# Reading a nanobody interface with arsenate reductase

The target was a bacterial arsenate reductase, or possibly one domain of it. The binding site combined a strand with neighbouring loops and a largely hydrophobic helical surface.

Target sequence: MTCGKTREFLAQKGITAKTIIDARKERFGAEAALKLTEEVSEVIAAKGKKVVRFNLAKDKPSRDDLLAVLMGPSGNLRAPTLRKGKKLLVGFEPTAYAEVLG

Starting nanobody (VHH) sequence: QVQLVESGGGLVQPGGSLRLSCAASGFTFSNYLMTWVRQAPGKGPEWIAVISDGGRIWRTDSTKGRFTISRDNAKNTLYLQMTSLKPEDTALYYCAKVDHVFDDDFYGYRGPGTQVTVSS

Backbone model:
Amino acid sequence: MTCGKTREFLAQKGITAKTIIDARKERFGAEAALKLTEEVSEVIAAKGKKVVRFNLAKDKPSRDDLLAVLMGPSGNLRAPTLRKGKKLLVGFEPTAYAEVLG
Amino acid sequence: QVQLVESGGGLVQPGGSLRLSCAASGFTFSNYLMTWVRQAPGKGPEWIAVISDGGRIWRTDSTKGRFTISRDNAKNTLYLQMTSLKPEDTALYYCAKVDHVFDDDFYGYRGPGTQVTVSS
């Protein structure tokens, strides 16, 4: 079963599936973004020409520190955001992608 | 509605070349990052390459530079040029529109894929 068929099945079953689908659409607000960081140990964010890194256990960034690197000007999570294992890559930066994905 | 249709796969001998195409419709193609992913029998999906809306590229080291992603925004088409093909490249290849958030098990909306089989 492909991912698309799984989501169609879940959408037919009710609100939880619709909530999951809506959270994956292009409007991904601050609370949803912070919830993603609860599943990872590191946040790696492309910011202009630079990459900002947080080791969440070691650096213990505040909510505001996290939102500053997660959120775009629209108030939504910056696109794209990739979760690979315990790492969250925010924005597309090819060097960071190479380090995390190989 | 989003549609992605891959083509260009087939049976090819080791050392051969193929050019895969992905025709896109139902969204503004030029605004999105696009990716190629492959899935070999009994294995999980493997990211091959990503190309941004501005043409920046990541590609996996696993293909040793033999595969090149490109796009033609005027034709709403994504490409994968494959050269020096090996039996280990045998897989279903599909393109995907990169969603806002994704992970290594889910790449957003994707096409049904095109089969590449490398065999004598």
């Amino acid at each position: 079963m492909t991912c698309g068929k799984t989501r169609e099945f879940l959408a037919q079953k009710g609100i939880t599936a619709k909530t999951i689908i809506d959270a994956r659409k292009e409007r991904f607000g601050a609370e949803a973004a912070l919830k993603l960081t609860e599943e990872v140990s590191e946040v790696i964010a492309a910011k202009g020409k630079k990459v900002v890194r947080f080791n969440l256990a070691k650096d213990k960034p505040s909510r505001d520190d996290l939102l500053a690197v997660l959120m775009g000007p629209s108030g939504n999570l910056r696109a794209p955001t990739l979760r690979k294992g315990k790492k969250l890559l925010v924005g597309f930066e090819p060097t960071a992608y190479a380090e995390v994905l190989g | 509605q989003v549609q992605l249709v891959e083509s260009g796969g087939g049976l090819v001998q080791p050392g051969g070349s193929l050019r895969l195409s992905c025709a896109a419709s139902g969204f503004t193609f030029s605004n999105y990052l696009m990716t190629w992913v492959r899935q070999a029998p009994g294995k999980g999906p493997e990211w091959i390459a990503v190309i941004s809306d501005g043409g920046r590229i990541w590609r996996t080291d696993s293909t040793k530079g033999r595969f090149t992603i490109s796009r033609d925004n005027a034709k709403n088409t994504l490409y994968l040029q494959m050269t020096s093909l090996k039996p280990e490249d045998t897989a279903l290849y599909y393109c995907a529109k990169v969603d806002h958030v994704f992970d290594d098990d889910f790449y957003g909306y994707r096409g049904p894929g095109t089969q590449v089989t490398v065999s004598s």

All structures were modelled and all binding effects predicted from them, not measured. Numbering runs sequentially along each chain and follows no antibody scheme.

At the start, binder residues 100 to 104, in the CDR3 loop, ran alongside the target's strand, hydrogen-bonding to its backbone at Thr81 and Arg83. The binder's CDR2 covered target Phe92 and the adjacent helix. Each candidate carried substitutions in the binder and was compared with the reference, the best design so far.

## 1. p.Phe106Tyr

The CDR3 substitution p.Phe106Tyr gave a predicted gain and was kept. Phenylalanine had rested against target Arg24, whereas tyrosine only grazed target Lys13. The pose shifted, bringing binder Phe102 against target Tyr97, so the benefit may have come from repositioning more than from the added hydroxyl itself.

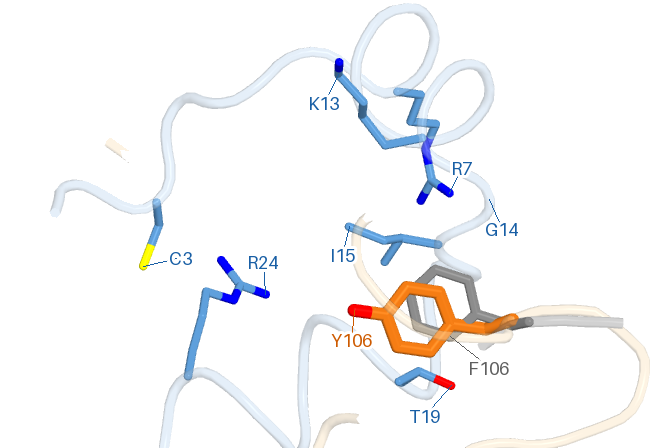
The p.Phe106Tyr site near target Lys13 and Arg24, with the old side chain gray, the new one orange and target residues blue. These views use one predicted model apiece and draw its polar contacts as dashes; some don't hold up in repeat predictions, and the text doesn't count them.

## 2. p.Ser52Asp and p.Asp99Tyr

Combining p.Ser52Asp in CDR2 with p.Asp99Tyr in CDR3, this candidate ranked better and became the reference. Binder position 52 stayed against target Phe92. At position 99, a marginal contact with target Pro80 gave way to packing with Ala23, a plausible partner for an aromatic ring. As the pose moved, binder His100 gained packing and a hydrogen bond with target Glu26 but stopped packing against Leu77. This comparison could not separate the two substitutions.

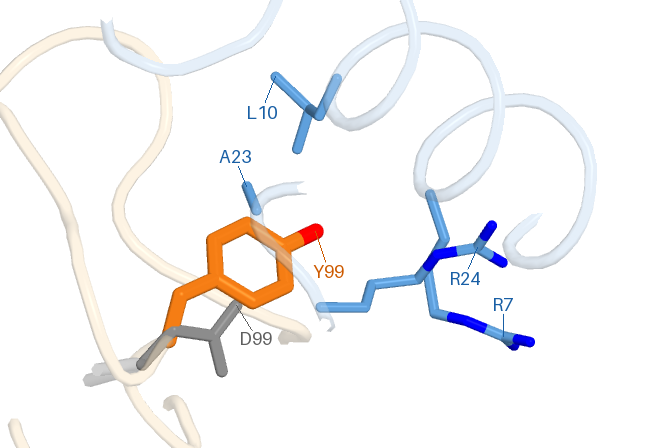
The p.Asp99Tyr substitution beside target Ala23 and Arg24.

## 3. p.Trp58Val

Computed binding went down with p.Trp58Val in CDR2, so tryptophan stayed. Its large ring had spanned target Phe92, Tyr97, Ala98 and Leu101 and hydrogen-bonded to the Gly102 backbone. Valine added target Pro94 but no longer reached Leu101 or Gly102, and the shifted pose also cost CDR3 contacts. Hydrophobicity alone apparently could not replace tryptophan's reach and hydrogen-bond donor.

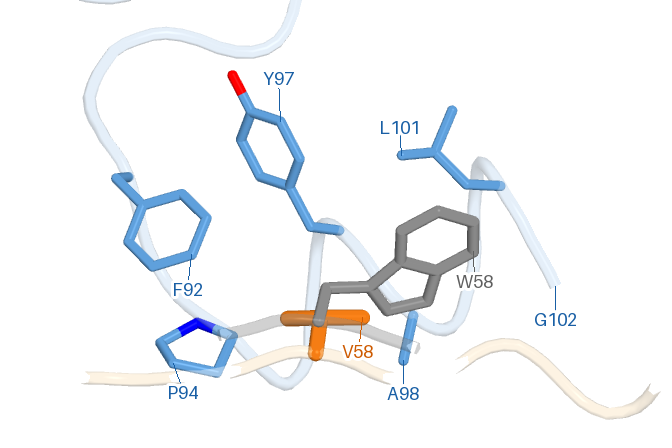
The p.Trp58Val site among target Phe92, Tyr97, Leu101 and Gly102.

## 4. p.Asp52Glu and p.Trp58Leu

Together, p.Asp52Glu and p.Trp58Leu produced a large predicted loss and were dropped. Both original residues had touched target Phe92, but this candidate could not be placed reliably, leaving its contacts unknown. Losing tryptophan was a plausible cause, given candidate 3, although the longer acid may also have mattered.

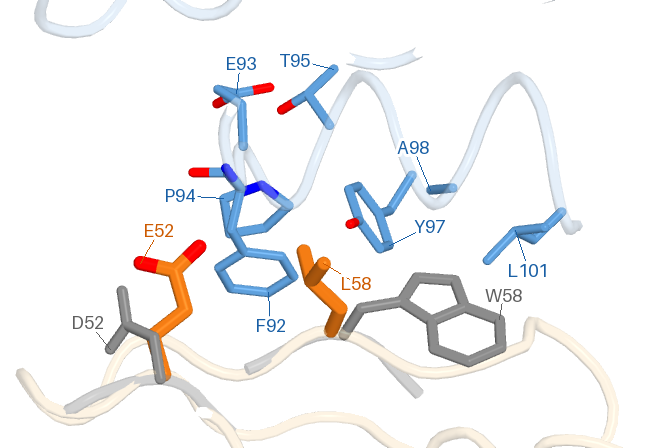
The p.Asp52Glu and p.Trp58Leu variant laid onto the reference pose, near target Phe92 and Tyr97.

## 5. p.Asp103Thr and p.Tyr109Val

The predicted effect of p.Asp103Thr with p.Tyr109Val was positive, and both CDR3 changes were carried forward. Binder Asp103 had formed a salt bridge with target Arg83, while threonine merely brushed that residue and Leu82. Valine gave up tyrosine's faint contact with target Arg7, and binder His100 lost its packing against target Glu26. These losses did not explain the improvement.

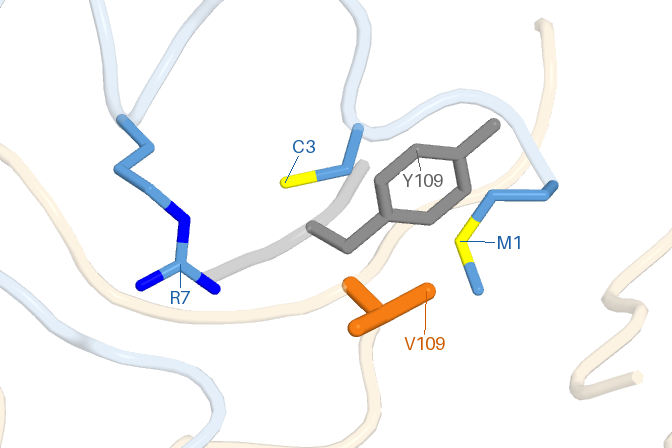
The p.Tyr109Val site with target Met1, Cys3 and Arg7.

## 6. p.Val98Leu

With p.Val98Leu in CDR3, computed binding went up, making this candidate the reference. Valine had lightly touched target Pro80, and leucine made no lasting target contact. Binder His100 regained its packing against target Glu26, suggesting that the larger side chain acted indirectly by adjusting the loop.

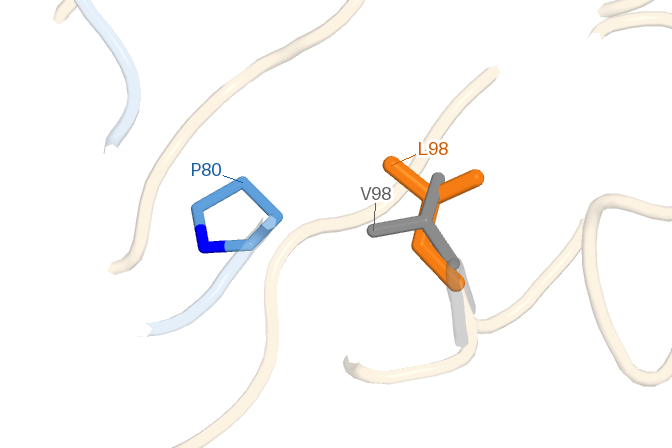
The p.Val98Leu substitution near target Pro80.

## 7. p.His100Leu and p.Phe102Asp

The candidate carrying p.His100Leu and p.Phe102Asp ranked far worse and was set aside. Both original CDR3 residues had formed backbone hydrogen bonds with the target's strand, and these vanished in the altered pose. Leucine lay against target Phe28, Leu36 and Thr81, while binder Val101 lost the first two. Aspartate formed a salt bridge with target Arg83, but the one between binder Asp104 and target Lys84 broke. Disrupted strand pairing probably outweighed the new contacts, though neither substitution could be singled out.

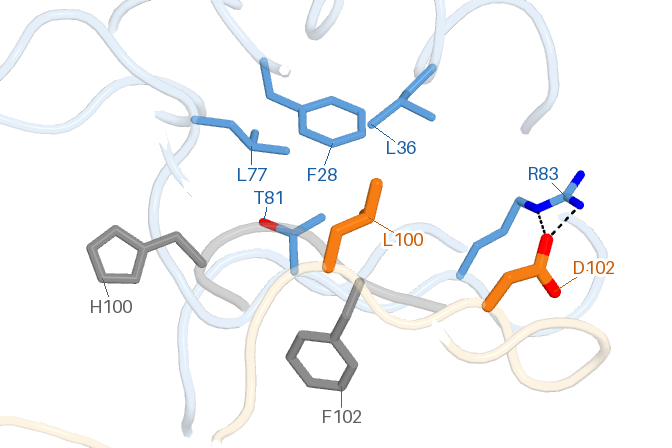
The p.His100Leu and p.Phe102Asp sites near target Phe28, Thr81 and Arg83, with the old binder laid onto the new pose.

## 8. p.Tyr32Glu

In CDR1, p.Tyr32Glu left computed binding essentially unchanged, and the reference stood. Tyrosine had packed against target Glu26 and hydrogen-bonded to it, whereas glutamate found no stable partner. Binder Val101 also lost target Leu36. Evidently, a visible contact did not always carry much weight in the ranking.

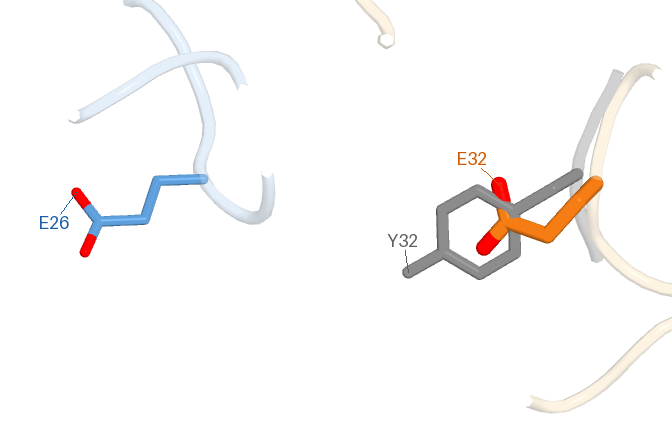
The p.Tyr32Glu substitution beside target Glu26.

## 9. p.Trp58Ile and p.His100Lys

A large predicted loss followed p.Trp58Ile with p.His100Lys, so neither was retained. Like valine before it, isoleucine missed target Leu101 and Gly102. Lysine preserved the backbone pairing with target Thr81 but lost histidine's hydrogen bond to the target's Glu26 backbone. Binder framework residues Trp47 and Asp61 also lost contacts. Either substitution, or both, could have been responsible.

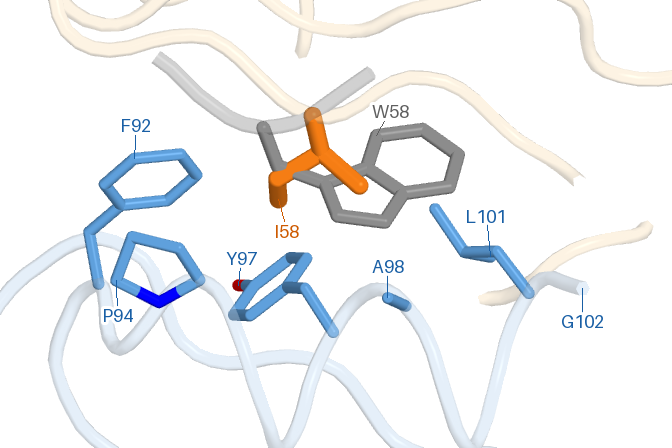
The p.Trp58Ile site among target Phe92, Tyr97, Leu101 and Gly102.

## 10. p.Arg56Asn and p.Gly108Pro

For p.Arg56Asn in CDR2 with p.Gly108Pro in CDR3, the predicted effect was strongly negative, and both were discarded. No trustworthy pose emerged. Arginine had hydrogen-bonded to the backbone of target Phe92, which the shorter asparagine might not reach. Glycine had made no consistent target contact, but a rigid proline could have distorted its loop.

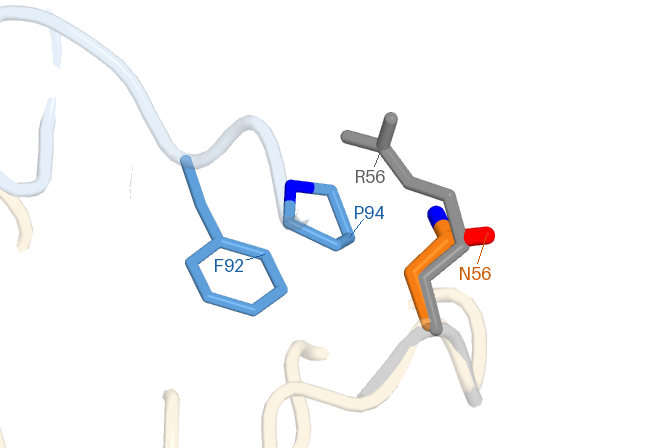
The p.Arg56Asn site near target Phe92 and Pro94, with the variant laid onto the reference pose.

## 11. p.Asp52Ala and p.His100Arg

With p.Asp52Ala and p.His100Arg, the candidate ranked worse and was not adopted. Alanine still touched target Phe92. Arginine maintained the pairing with target Thr81 but left Glu26 and hydrogen-bonded to the Leu77 backbone. Binder Tyr32 also lost its hydrogen bond to target Glu26. A poorer fit around that loop was one possible explanation, but the two substitutions were not tested separately.

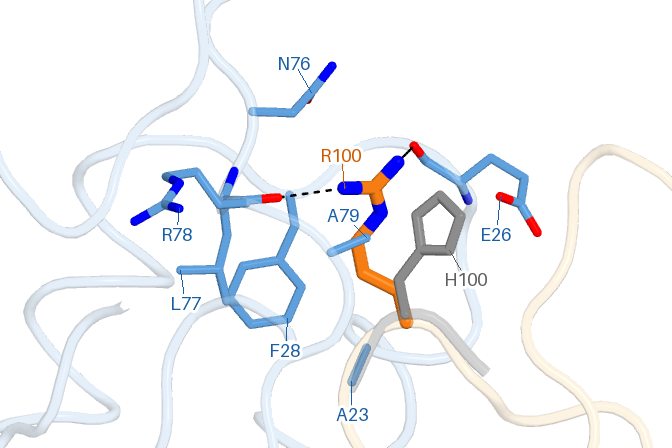
The p.His100Arg substitution among target Glu26, Leu77 and Ala79.

## 12. p.Leu33Thr

The CDR1 substitution p.Leu33Thr brought a predicted gain and entered the reference. The smaller, more polar threonine kept leucine's contact with target Pro80 but gave up Phe92. Meanwhile, binder Lys97 formed a salt bridge with target Glu26, and binder His100 gained packing with target Phe28 and a hydrogen bond to the Leu77 backbone. Reduced bulk may have let CDR3 settle more closely.

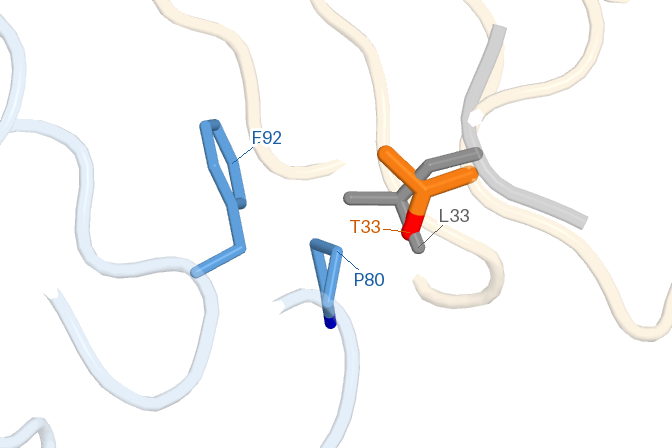
The p.Leu33Thr site with target Pro80 and Phe92.

## 13. p.Phe102Ile

Computed binding went down sharply with p.Phe102Ile, which was rejected. Phenylalanine had contacted target Pro80, Thr81, Leu82 and Tyr97 while its backbone paired with Thr81 and Arg83. Isoleucine instead sat against target Phe28 and Leu36. In this rearranged pose, CDR1 contacts disappeared and binder framework residue Pro45 met target Ala17 and Ile20. The loss seemed to involve the placement of the whole binder.

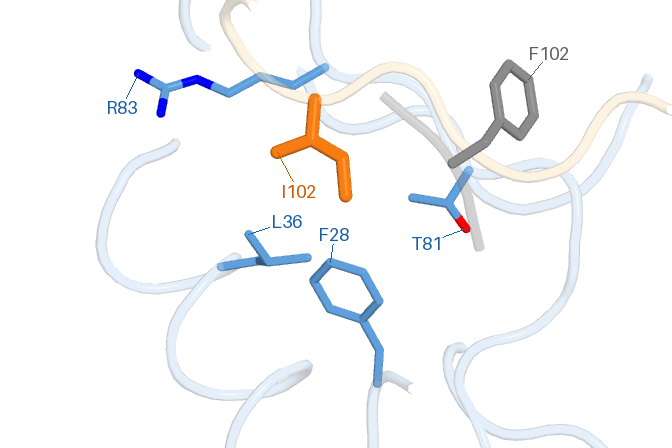
The p.Phe102Ile site near target Phe28, Leu36, Thr81 and Arg83, with the old binder laid onto the new pose.

## 14. p.Phe102Ile and p.Tyr106Gln

Pairing p.Phe102Ile with p.Tyr106Gln had a roughly neutral predicted effect, leaving the reference in place. Here isoleucine retained the backbone bonds to target Thr81 and Arg83 and packed against Leu82. Binder position 106 moved from target Gly14 to Ala23. Comparison with candidate 13 suggested that glutamine helped preserve the strand pairing, and that an aromatic ring at binder position 102 was not always required.

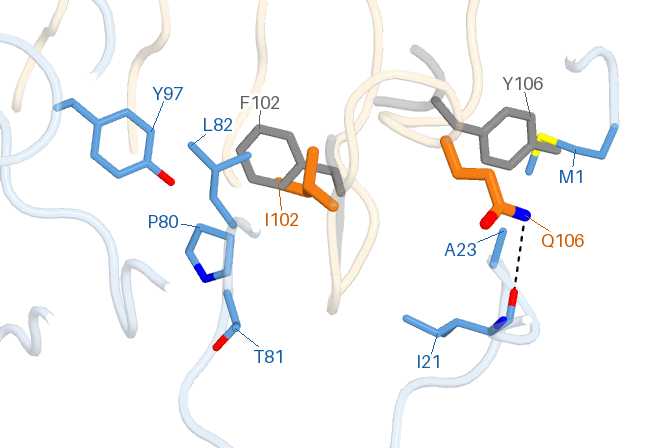
The p.Phe102Ile and p.Tyr106Gln substitutions with target Ala23, Thr81, Leu82 and Tyr97.

## 15. p.Thr33Ser and p.Val101Thr

The combination of p.Thr33Ser and p.Val101Thr ranked far worse and was dropped. Its pose was too uncertain to interpret. In the reference, binder Thr33 had touched target Pro80, and binder Val101 had rested against target Phe28 and Leu36. Removing a methyl group from the first contact or placing a hydroxyl in the second, hydrophobic one could have been costly.

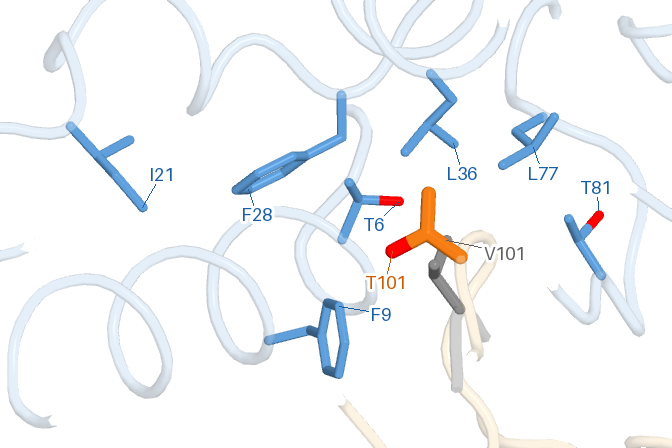
The p.Val101Thr site near target Phe28 and Leu36.

## 16. p.Phe102Val

On its own, p.Phe102Val caused a large predicted loss, so phenylalanine remained. Valine kept the backbone bonds to target Thr81 and Arg83 but packed only against Leu82, and binder Tyr32 lost its hydrogen bond to target Glu26. Reduced packing may have contributed. It could not be the whole explanation, because isoleucine had the same partners in candidate 14 without a comparable penalty.

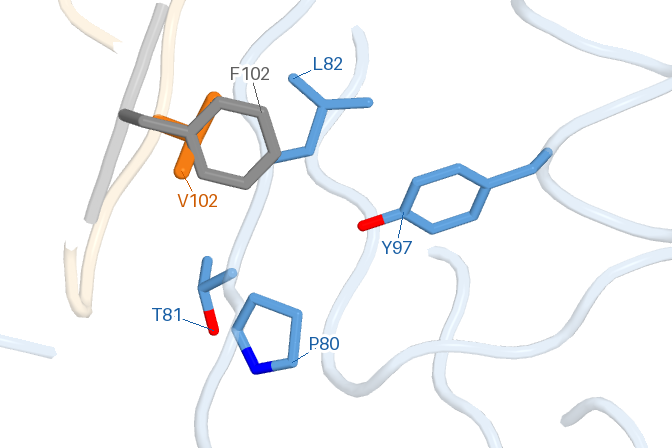
The p.Phe102Val substitution beside target Pro80, Thr81, Leu82 and Tyr97.

## 17. p.Tyr99Asp

Restoring the starting residue through p.Tyr99Asp had a negative predicted effect, and tyrosine was retained. Its ring had lain against target Ala23 and Arg24, whereas aspartate only skimmed Ala79. Binder Tyr32 and Lys97 both lost their contacts with target Glu26, perhaps because the added negative charge disfavored that acidic neighbour. This reversal supported a contribution from tyrosine in candidate 2.

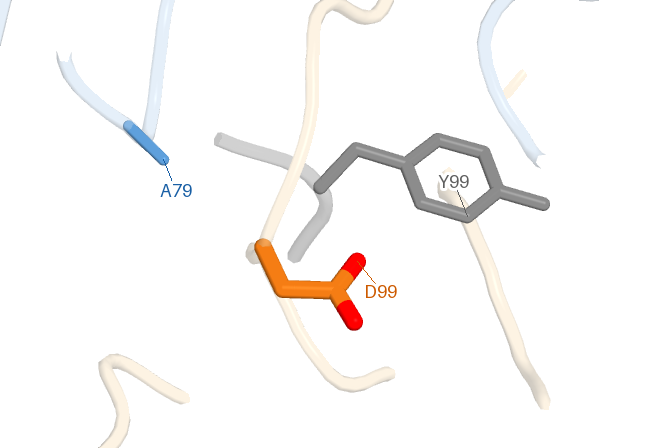
The p.Tyr99Asp site near target Ala79, with the old binder laid onto the new pose.

## The resulting design

Candidate 12 was the overall best, ranking far better than the start with a confidently predicted interface. It carried p.Leu33Thr, p.Ser52Asp, p.Val98Leu, p.Asp99Tyr, p.Asp103Thr, p.Phe106Tyr and p.Tyr109Val.

Final sequence: QVQLVESGGGLVQPGGSLRLSCAASGFTFSNYTMTWVRQAPGKGPEWIAVIDDGGRIWRTDSTKGRFTISRDNAKNTLYLQMTSLKPEDTALYYCAKLYHVFTDDYYGVRGPGTQVTVSS

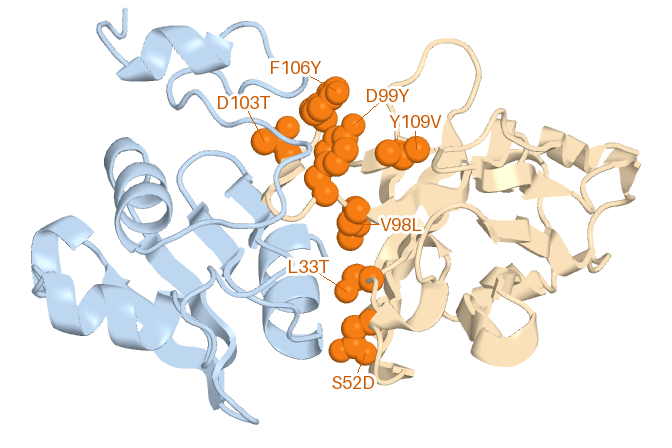
The whole final complex, with the target pale blue, the binder pale orange and side chains differing from the start as orange spheres.

## What this target wants from a binder

The predictions favored preserving two contact regions. In CDR3, binder His100 and Phe102 paired with the target's strand, while hydrophobic Val101 covered target Phe28 and Leu36. Histidine offered both ring packing and hydrogen bonding, although it and Val101 were only replaced alongside other residues. Phenylalanine was the most dependable choice at 102, with isoleucine tolerated only alongside binder Gln106. In CDR2, the favored residue at 58 was tryptophan, broad enough to cover the target's helix and able to hydrogen-bond to its backbone. Binder Arg56 supplied a long hydrogen-bond donor nearby, though its contribution was never isolated.

Around that core, the predictions favored a compact threonine at binder position 33, leucine at 98, and tyrosines at 99 and 106, with several gains apparently arising indirectly. They disfavored smaller aliphatic residues at 58, valine at 102 and aspartate at 99. Paired changes that introduced charge at 100 or 102, polarity at 101 or proline at 108 also ranked poorly, making those choices ones to treat with caution.